# Interface mutations in a minibinder against argininosuccinate lyase

The starting design is a 94-residue minibinder modelled against argininosuccinate lyase from Pseudomonadota, whose sequence here may cover a single domain.

Target sequence: MNFLKSSIIGLALLASAPVALAQGTGSEGYFQLYNNTGNNIVVGFYTNDGSGWSDNWLSEALAPGENATAEFTADTGNCEQVFQVGWLAEDDSEVLDDPISIDICAASNVYMDDNEIYYD

Starting design: SKETIEEVAERFAREMREVVKKMYGDDVTVELEDGGPKSFKVTFRYKGKVIQVIEINKKSADFNFITYSDDPKFEDLFRIAKETAKELLEEYKQ

Predicted complex (target, then binder):
């Protein structure tokens, strides 16, 4: 059984609609960063497009309940990237969470919850 | 002669200072600083509070944005900043 049944986007040339082009091609990706934790402060956000880790994107911490919009504006780039979140430790040092792969061409939101970090 | 990425960052900050002065007087400031090993950082502040940060990659001249404010009075500023960044990057690549 082929999965060529009608798709909402369609399989013709119209399936390459501008919407897919506008969603995080690595050159124009954007997504919201949410600190949804109860008590933890985000002090770092780092990305790696395959050429090494960025500097910290943040100039101010994200306290619990705060958010910011992250945006790439390069014309080209990889959709597949890796990000890391930095948390404020009790001694004011930064503790990096595990790296997480992200499709920045499809992602709209990055959630930093108490028990996990994920995107959609 | 072609601009260095540092000169691109300096020009971005200079052009945006002219924009913010016209739009907001002294209420919005533009600070350019070394962001670390990989970037220059330009920070917009409204009355001392960060509203947007722009990182300029020291290798590629790519611009990345973190926007902290959703206040509508900054929508035009943020659009102009993105348009200015795209123009400078395009010139750098030529």
């Amino acid at each position: 059984m082929n999965f060529l049944k009608s798709s909402i986007i369609g399989l013709a040339l119209l399936a390459s609609a501008p919407v897919a082009l506008a969603q995080g091609t690595g050159s124009e990706g954007y997504f919201q960063l949410y600190n949804n934790t109860g008590n933890n402060i985000v002090v770092g956000f780092y990305t790696n497009d395959g050429s090494g880790w960025s500097d910290n994107w943040l100039s101010e911490a994200l306290a619990p309940g705060e958010n910011a919009t992250a945006e790439f504006t390069a014309d080209t780039g990889n959709c597949e990237q890796v990000f890391q979140v930095g948390w404020l430790a009790e001694d004011d040092s930064e503790v990096l969470d595990d790296p997480i792969s992200i499709d920045i061409c499809a992602a709209s939101n990055v959630y930093m919850d108490d028990n996990e970090i994920y995107y959609d | 002669s072609k601009e260095t990425i540092e000169e691109v960052a300096e020009r971005f900050a200079r052009e945006m200072r002219e924009v913010v002065k016209k739009m907001y007087g002294d209420d919005v400031t533009v600070e350019l600083e070394d962001g670390g090993p990989k970037s220059f950082k330009v920070t917009f502040r409204y009355k001392g509070k960060v509203i947007q940060v722009i990182e300029i990659n020291k290798k590629s001249a790519d611009f990345n944005f973190i926007t902290y404010s959703d206040d509508p009075k900054f929508e035009d500023l943020f659009r102009i900043a993105k348009e200015t960044a795209k123009e400078l990057l395009e010139e750098y690549k030529q």

All structures and binding effects below are computed, so however plausible, they remain unmeasured predictions.

The binder lays its fourth strand alongside a target strand, with binder Phe63, Phe65 and Thr67 pairing through backbone hydrogen bonds with target Thr73, Glu71 and Thr69. Between them, binder Asn64 and Ile66 rest on a nonpolar patch formed by target Trp57, Leu58, Ala70 and Phe72. Binder Lys38, Ser39, Lys41, Glu55 and Tyr68 hold the target loop running from Trp53 to Leu62, and Lys82, on the binder's second helix, forms a salt bridge with target Glu71.

## K38D

K38D leaves predicted binding about the same. In a binder loop, Lys38 hydrogen-bonds to the backbone of target Trp53 and lies against target Asp55. Aspartate gives up these contacts and puts a like charge near Asp55, while the pose shifts and binder Ser39 loses its bonds to that residue. The contacts do not explain why this costs so little. The start remains the working design.

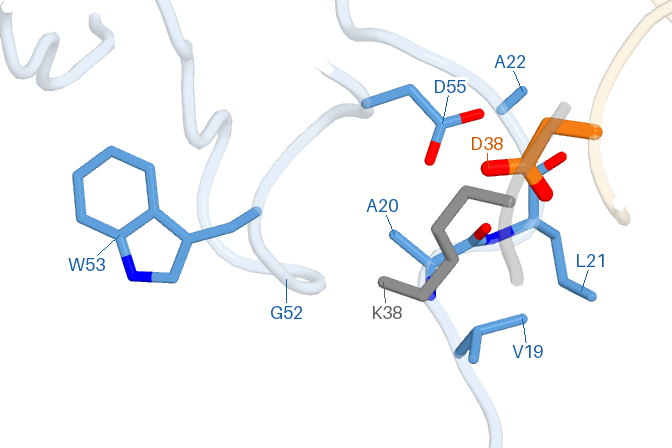
K38D, with the old side chain gray, the new one orange and target residues, including Gly52, Trp53 and Asp55, blue. Only one of the repeated predictions is pictured each time, with dashes for its possible hydrogen bonds; the discussion ignores those that don't recur across predictions.

## T67Q

T67Q brings a large predicted loss. Either residue at this fourth-strand position keeps the backbone pairing with target Thr69, so the contacts offer no clear cause. Threonine branches at its beta carbon and favors extended strands, and the longer, more flexible glutamine may support this one less well. Thr67 stays.

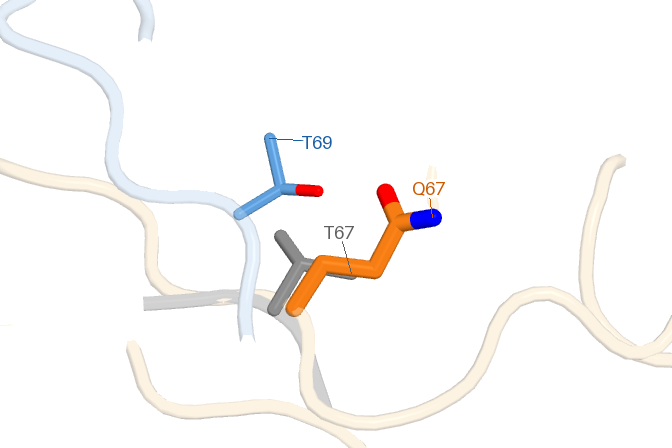
T67Q beside target Thr69.

## F63I

With F63I, predicted binding is stronger. Isoleucine preserves the backbone hydrogen bonds from the fourth strand to target Thr73. Elsewhere, binder Lys41 gains a bond to target Ser59, and binder Phe65 and Tyr68 settle against target Glu71 and Ala68, although binder Val53 leaves Ser59. The smaller side chain may let the binder seat differently in this background. F63I enters the working design.

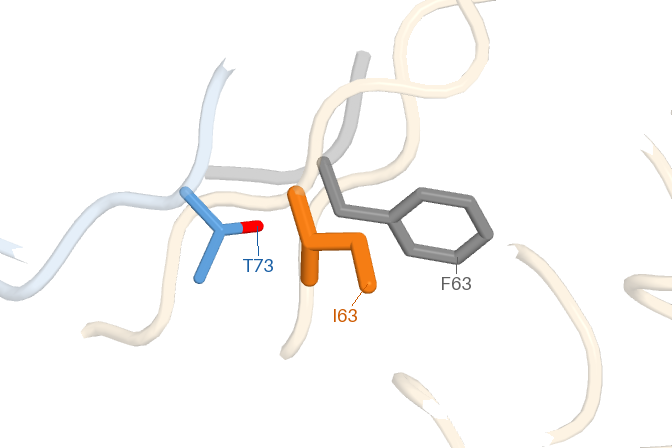
F63I beside target Thr73.

## F65D

The predicted effect of F65D is strongly negative. Binder Phe65 pairs with the backbone of target Glu71 and leans on that residue, whereas the aspartate variant cannot be placed reliably on the target. A likely reason is that aspartate, a poor strand former, replaces nonpolar surface with a negative charge next to a glutamate. The mutation is dropped.

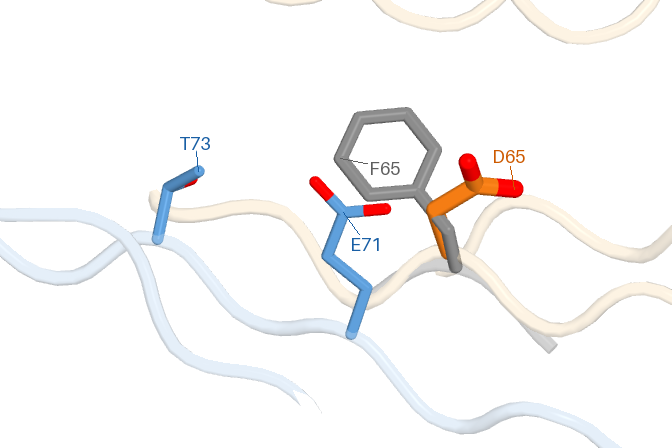
F65D laid onto the earlier design's pose, near target Glu71 and Thr73.

## G36Y and I66Y

Together, G36Y and I66Y make predicted binding much weaker. Gly36, on the binder's first strand, only grazes target Asp55, while binder Ile66 sits against target Trp57 and Ala70. No dependable pose emerges for the variant. Tyrosine may be too bulky for the patch under position 66, but replacing glycine could also strain the fold, and the effects cannot be separated. Neither mutation is kept.

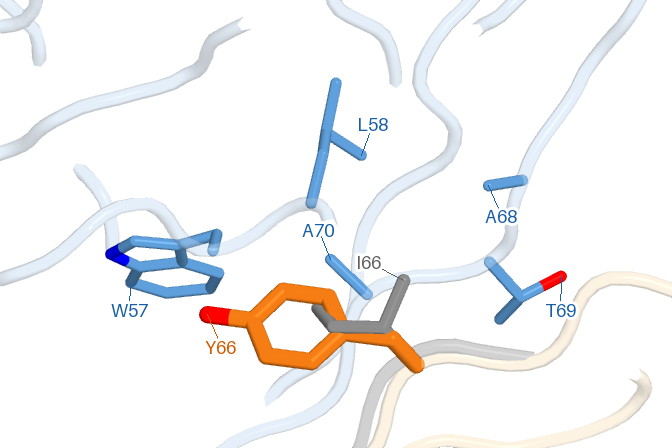
I66Y laid onto the earlier design's pose, among target Trp57, Leu58, Ala68, Thr69 and Ala70.

## F65I

F65I gives a predicted gain. The backbone bond to target Glu71 persists, while side-chain contact moves from Glu71 to target Thr73. Neighboring binder Ile66 picks up target Leu58, though binder Lys41 and Tyr68 release target Ser59 and Ala68. A compact aliphatic residue plausibly fits this stretch of paired strand better than an aromatic ring. The working design now carries F63I and F65I.

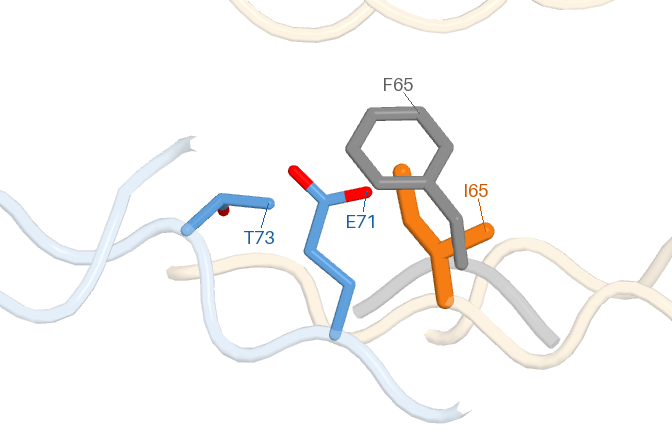
F65I with target Glu71 and Thr73.

## K38N

K38N is neutral for predicted binding. Asparagine loses the lysine's hydrogen bond to the backbone of target Trp53, but keeps the backbone bond to target Asp55 and adds a side-chain bond there. The exchange appears even, and the working design retains Lys38.

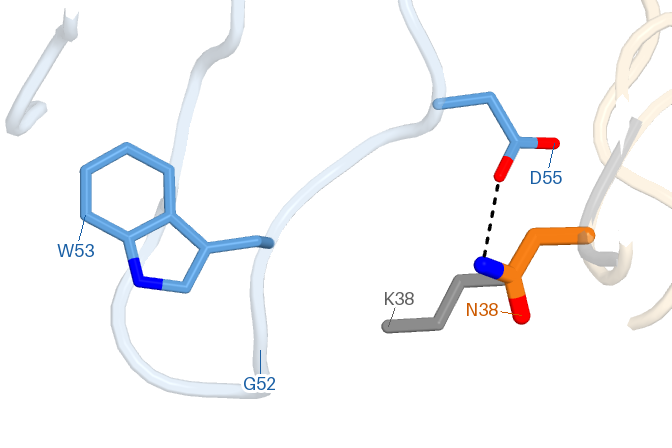
K38N near target Gly52, Trp53 and Asp55.

## I65L

Predicted binding holds steady with I65L. Leucine maintains the strand pairing and rests on target Glu71 instead of Thr73, while binder Asn64 gains contact with target Phe72. Since leucine lacks beta branching, aliphatic character seems to matter more here than exact shape. Ile65 stays.

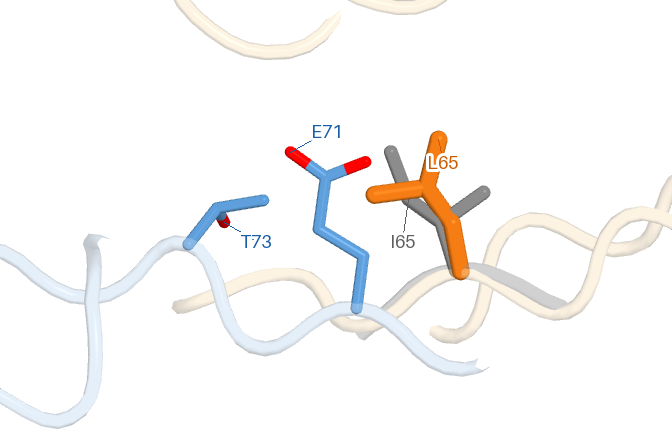
I65L with target Glu71 and Thr73.

## N64M and I65K

Combining N64M with I65K produces a large predicted loss. Methionine touches target Trp57 as asparagine does, and lysine adds a salt bridge to target Glu71. However, binder Ile66 comes away from target Trp57 and Leu58, and binder Lys41 loses its bond to the Leu58 backbone. The new charge pair apparently cannot make up for the disturbed packing. Either mutation could be responsible, and both are dropped.

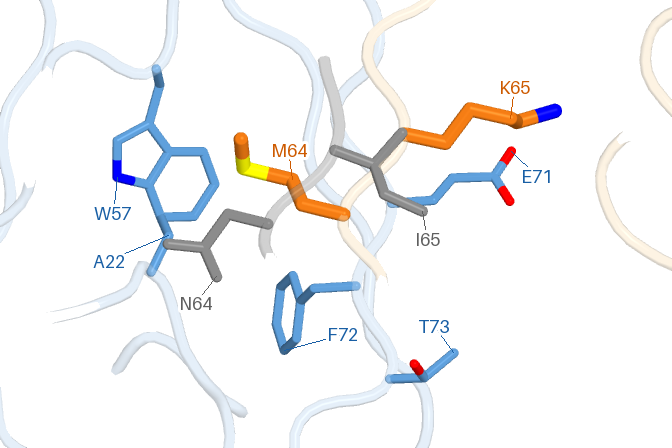
N64M and I65K with target Trp57, Glu71, Phe72 and Thr73.

## K38M and I66P

Predicted binding is far weaker with K38M and I66P. In the working design, binder Lys38 bonds to target Trp53 and Asp55, and binder Ile66 covers target Trp57, Leu58 and Ala70. The variant has no trustworthy placement. Proline is the likelier cause, since it lacks an amide hydrogen and distorts strands, and position 38 tolerates other residues, but it is not tested alone. The pair is set aside.

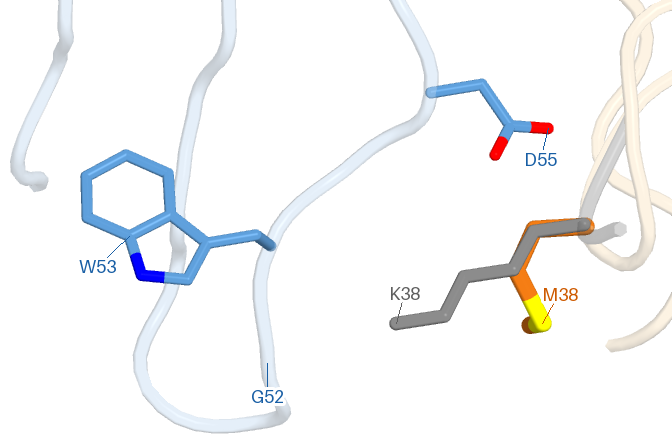
K38M laid onto the earlier design's pose, near target Gly52, Trp53 and Asp55.

## I63L

I63L makes no appreciable difference to predicted binding. Leucine reproduces both the backbone bonds and the side-chain contact that isoleucine makes with target Thr73, suggesting that this end of the binder strand accepts either shape. Ile63 is retained.

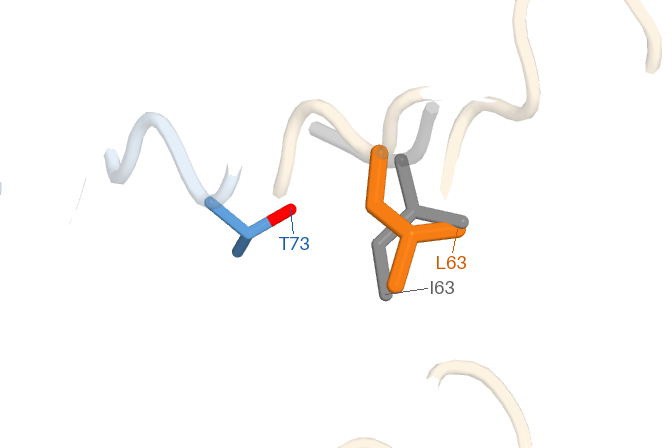
I63L beside target Thr73.

## T43I and E55L

The predicted effect of T43I with E55L is positive. On the binder's second strand, Thr43 hardly reaches target Ser59, whereas isoleucine rests against it. On the third, binder Glu55 by now sits near the like-charged target Asp55, and leucine removes that charge and lies on target Trp57. Binder Gly36, Lys41 and Ile66 also gain contacts with target Asp55, Ser59 and Ala68, respectively. Less repulsion and better nonpolar coverage could both contribute. The two mutations join the working design.

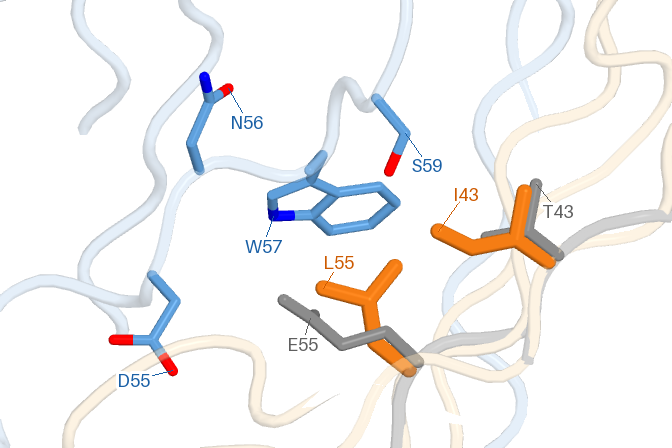
T43I and E55L with target Asp55, Asn56, Trp57 and Ser59.

## G35E and K38R

G35E and K38R together yield neither a predicted gain nor a loss. Arginine repeats the lysine's contacts with target Trp53 and Asp55. Binder Gly35 is at the fringe of the interface, and glutamate there finds no lasting partner. Binder Gly36 and Ser39 each give up hydrogen bonding to Asp55 at little apparent cost. The working design is unchanged.

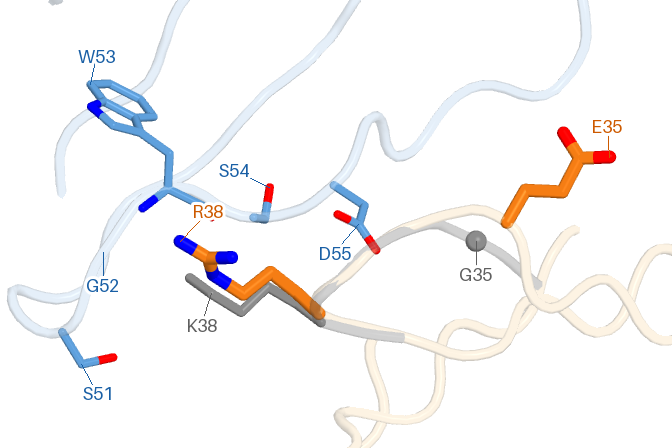
G35E and K38R near the target stretch from Ser51 to Asp55.

## I63F

Restoring phenylalanine with I63F leaves predicted binding essentially level. The ring lies against target Thr73 and a backbone bond to that residue survives, though the backbone-to-backbone pairing is lost. The earlier advantage of isoleucine therefore seems to depend on the surrounding sequence, which has since changed. Ile63 stays.

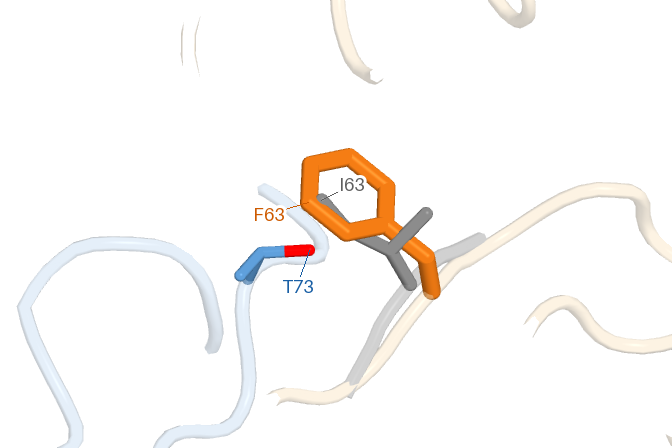
I63F beside target Thr73.

## P37K and I43T

The predicted effect of P37K with I43T is negligible. In the binder loop, Lys37 makes a backbone bond to target Asp55, which proline scarcely contacts. Thr43 both touches and hydrogen-bonds to target Ser59, as binder Lys41 lets go of it. This hints that Leu55 supplies much of the earlier joint gain, although P37K could be masking a cost. Neither mutation is carried forward.

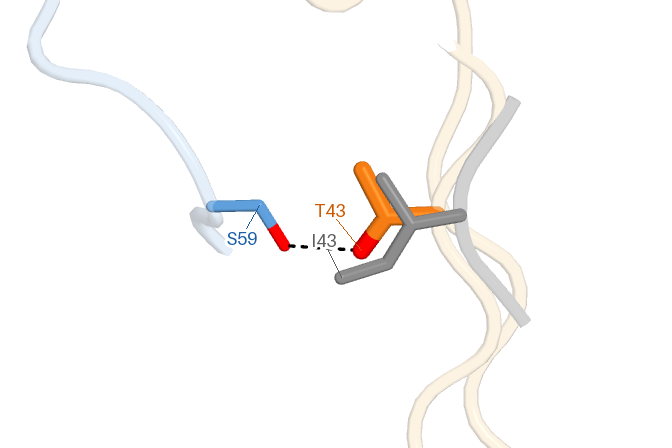
I43T beside target Ser59.

## V50H

With V50H, predicted binding is much as before. On the binder's third strand, histidine keeps valine's contacts with target Glu60, adds a side-chain hydrogen bond to it and reaches target Ser59. Binder Ile43 loses its contact with Ser59, which may offset the additions. Val50 remains.

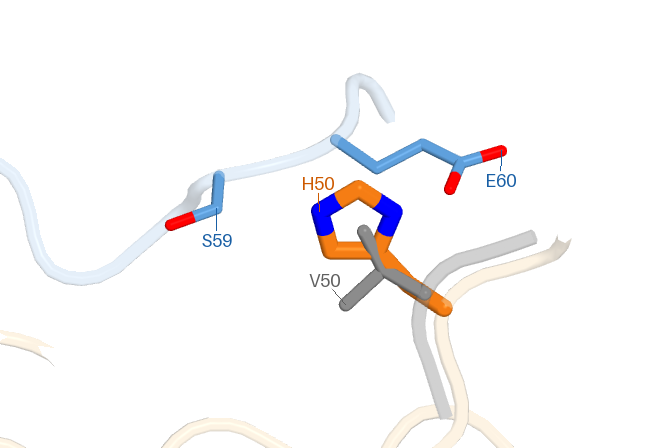
V50H with target Ser59 and Glu60.

## The resulting design

The best design of the series carries T43I, E55L, F63I and F65I. Its predicted binding is much stronger than that of the start, and its interface is modelled with confidence.

Final sequence: SKETIEEVAERFAREMREVVKKMYGDDVTVELEDGGPKSFKVIFRYKGKVIQVILINKKSADINIITYSDDPKFEDLFRIAKETAKELLEEYKQ

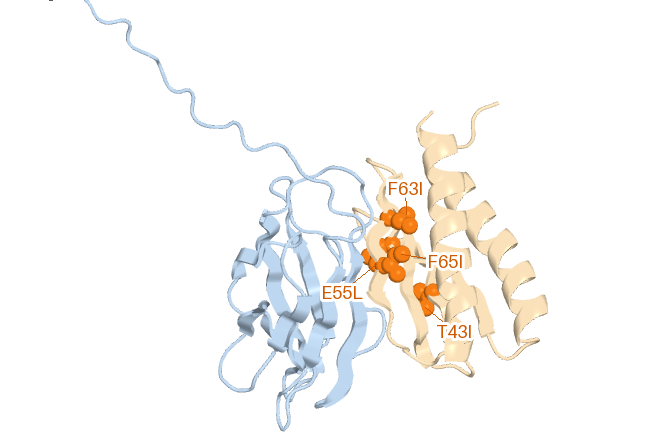
The whole final complex, with the target pale blue, the binder pale orange and side chains that differ from the start as orange spheres.

## What this target wants from a binder

The predictions favor a regular binder strand paired with target Thr69, Glu71 and Thr73. Along it, they prefer threonine to glutamine at binder position 67 and an aliphatic residue, isoleucine or leucine, at 65. Position 63 accepts isoleucine, leucine or, in the later background, phenylalanine.

Around target Trp57 and Leu58, they favor medium-sized nonpolar side chains, namely binder Ile66 and probably Leu55, though both are judged from paired mutations. Binder Lys41 and Tyr68 bond to the target loop's backbone and Lys82 pairs with target Glu71, but none is varied here. Binder positions 35, 37, 38, 43 and 50 appear more permissive.

The predictions argue against aspartate at binder position 65 and, less directly, against glutamate at 55, tyrosine or proline at 66, and methionine at 64 combined with lysine at 65. Added hydrogen bonds or salt bridges do not reliably strengthen predicted binding, and the favored designs keep both the paired strand and the packing over target Trp57 intact.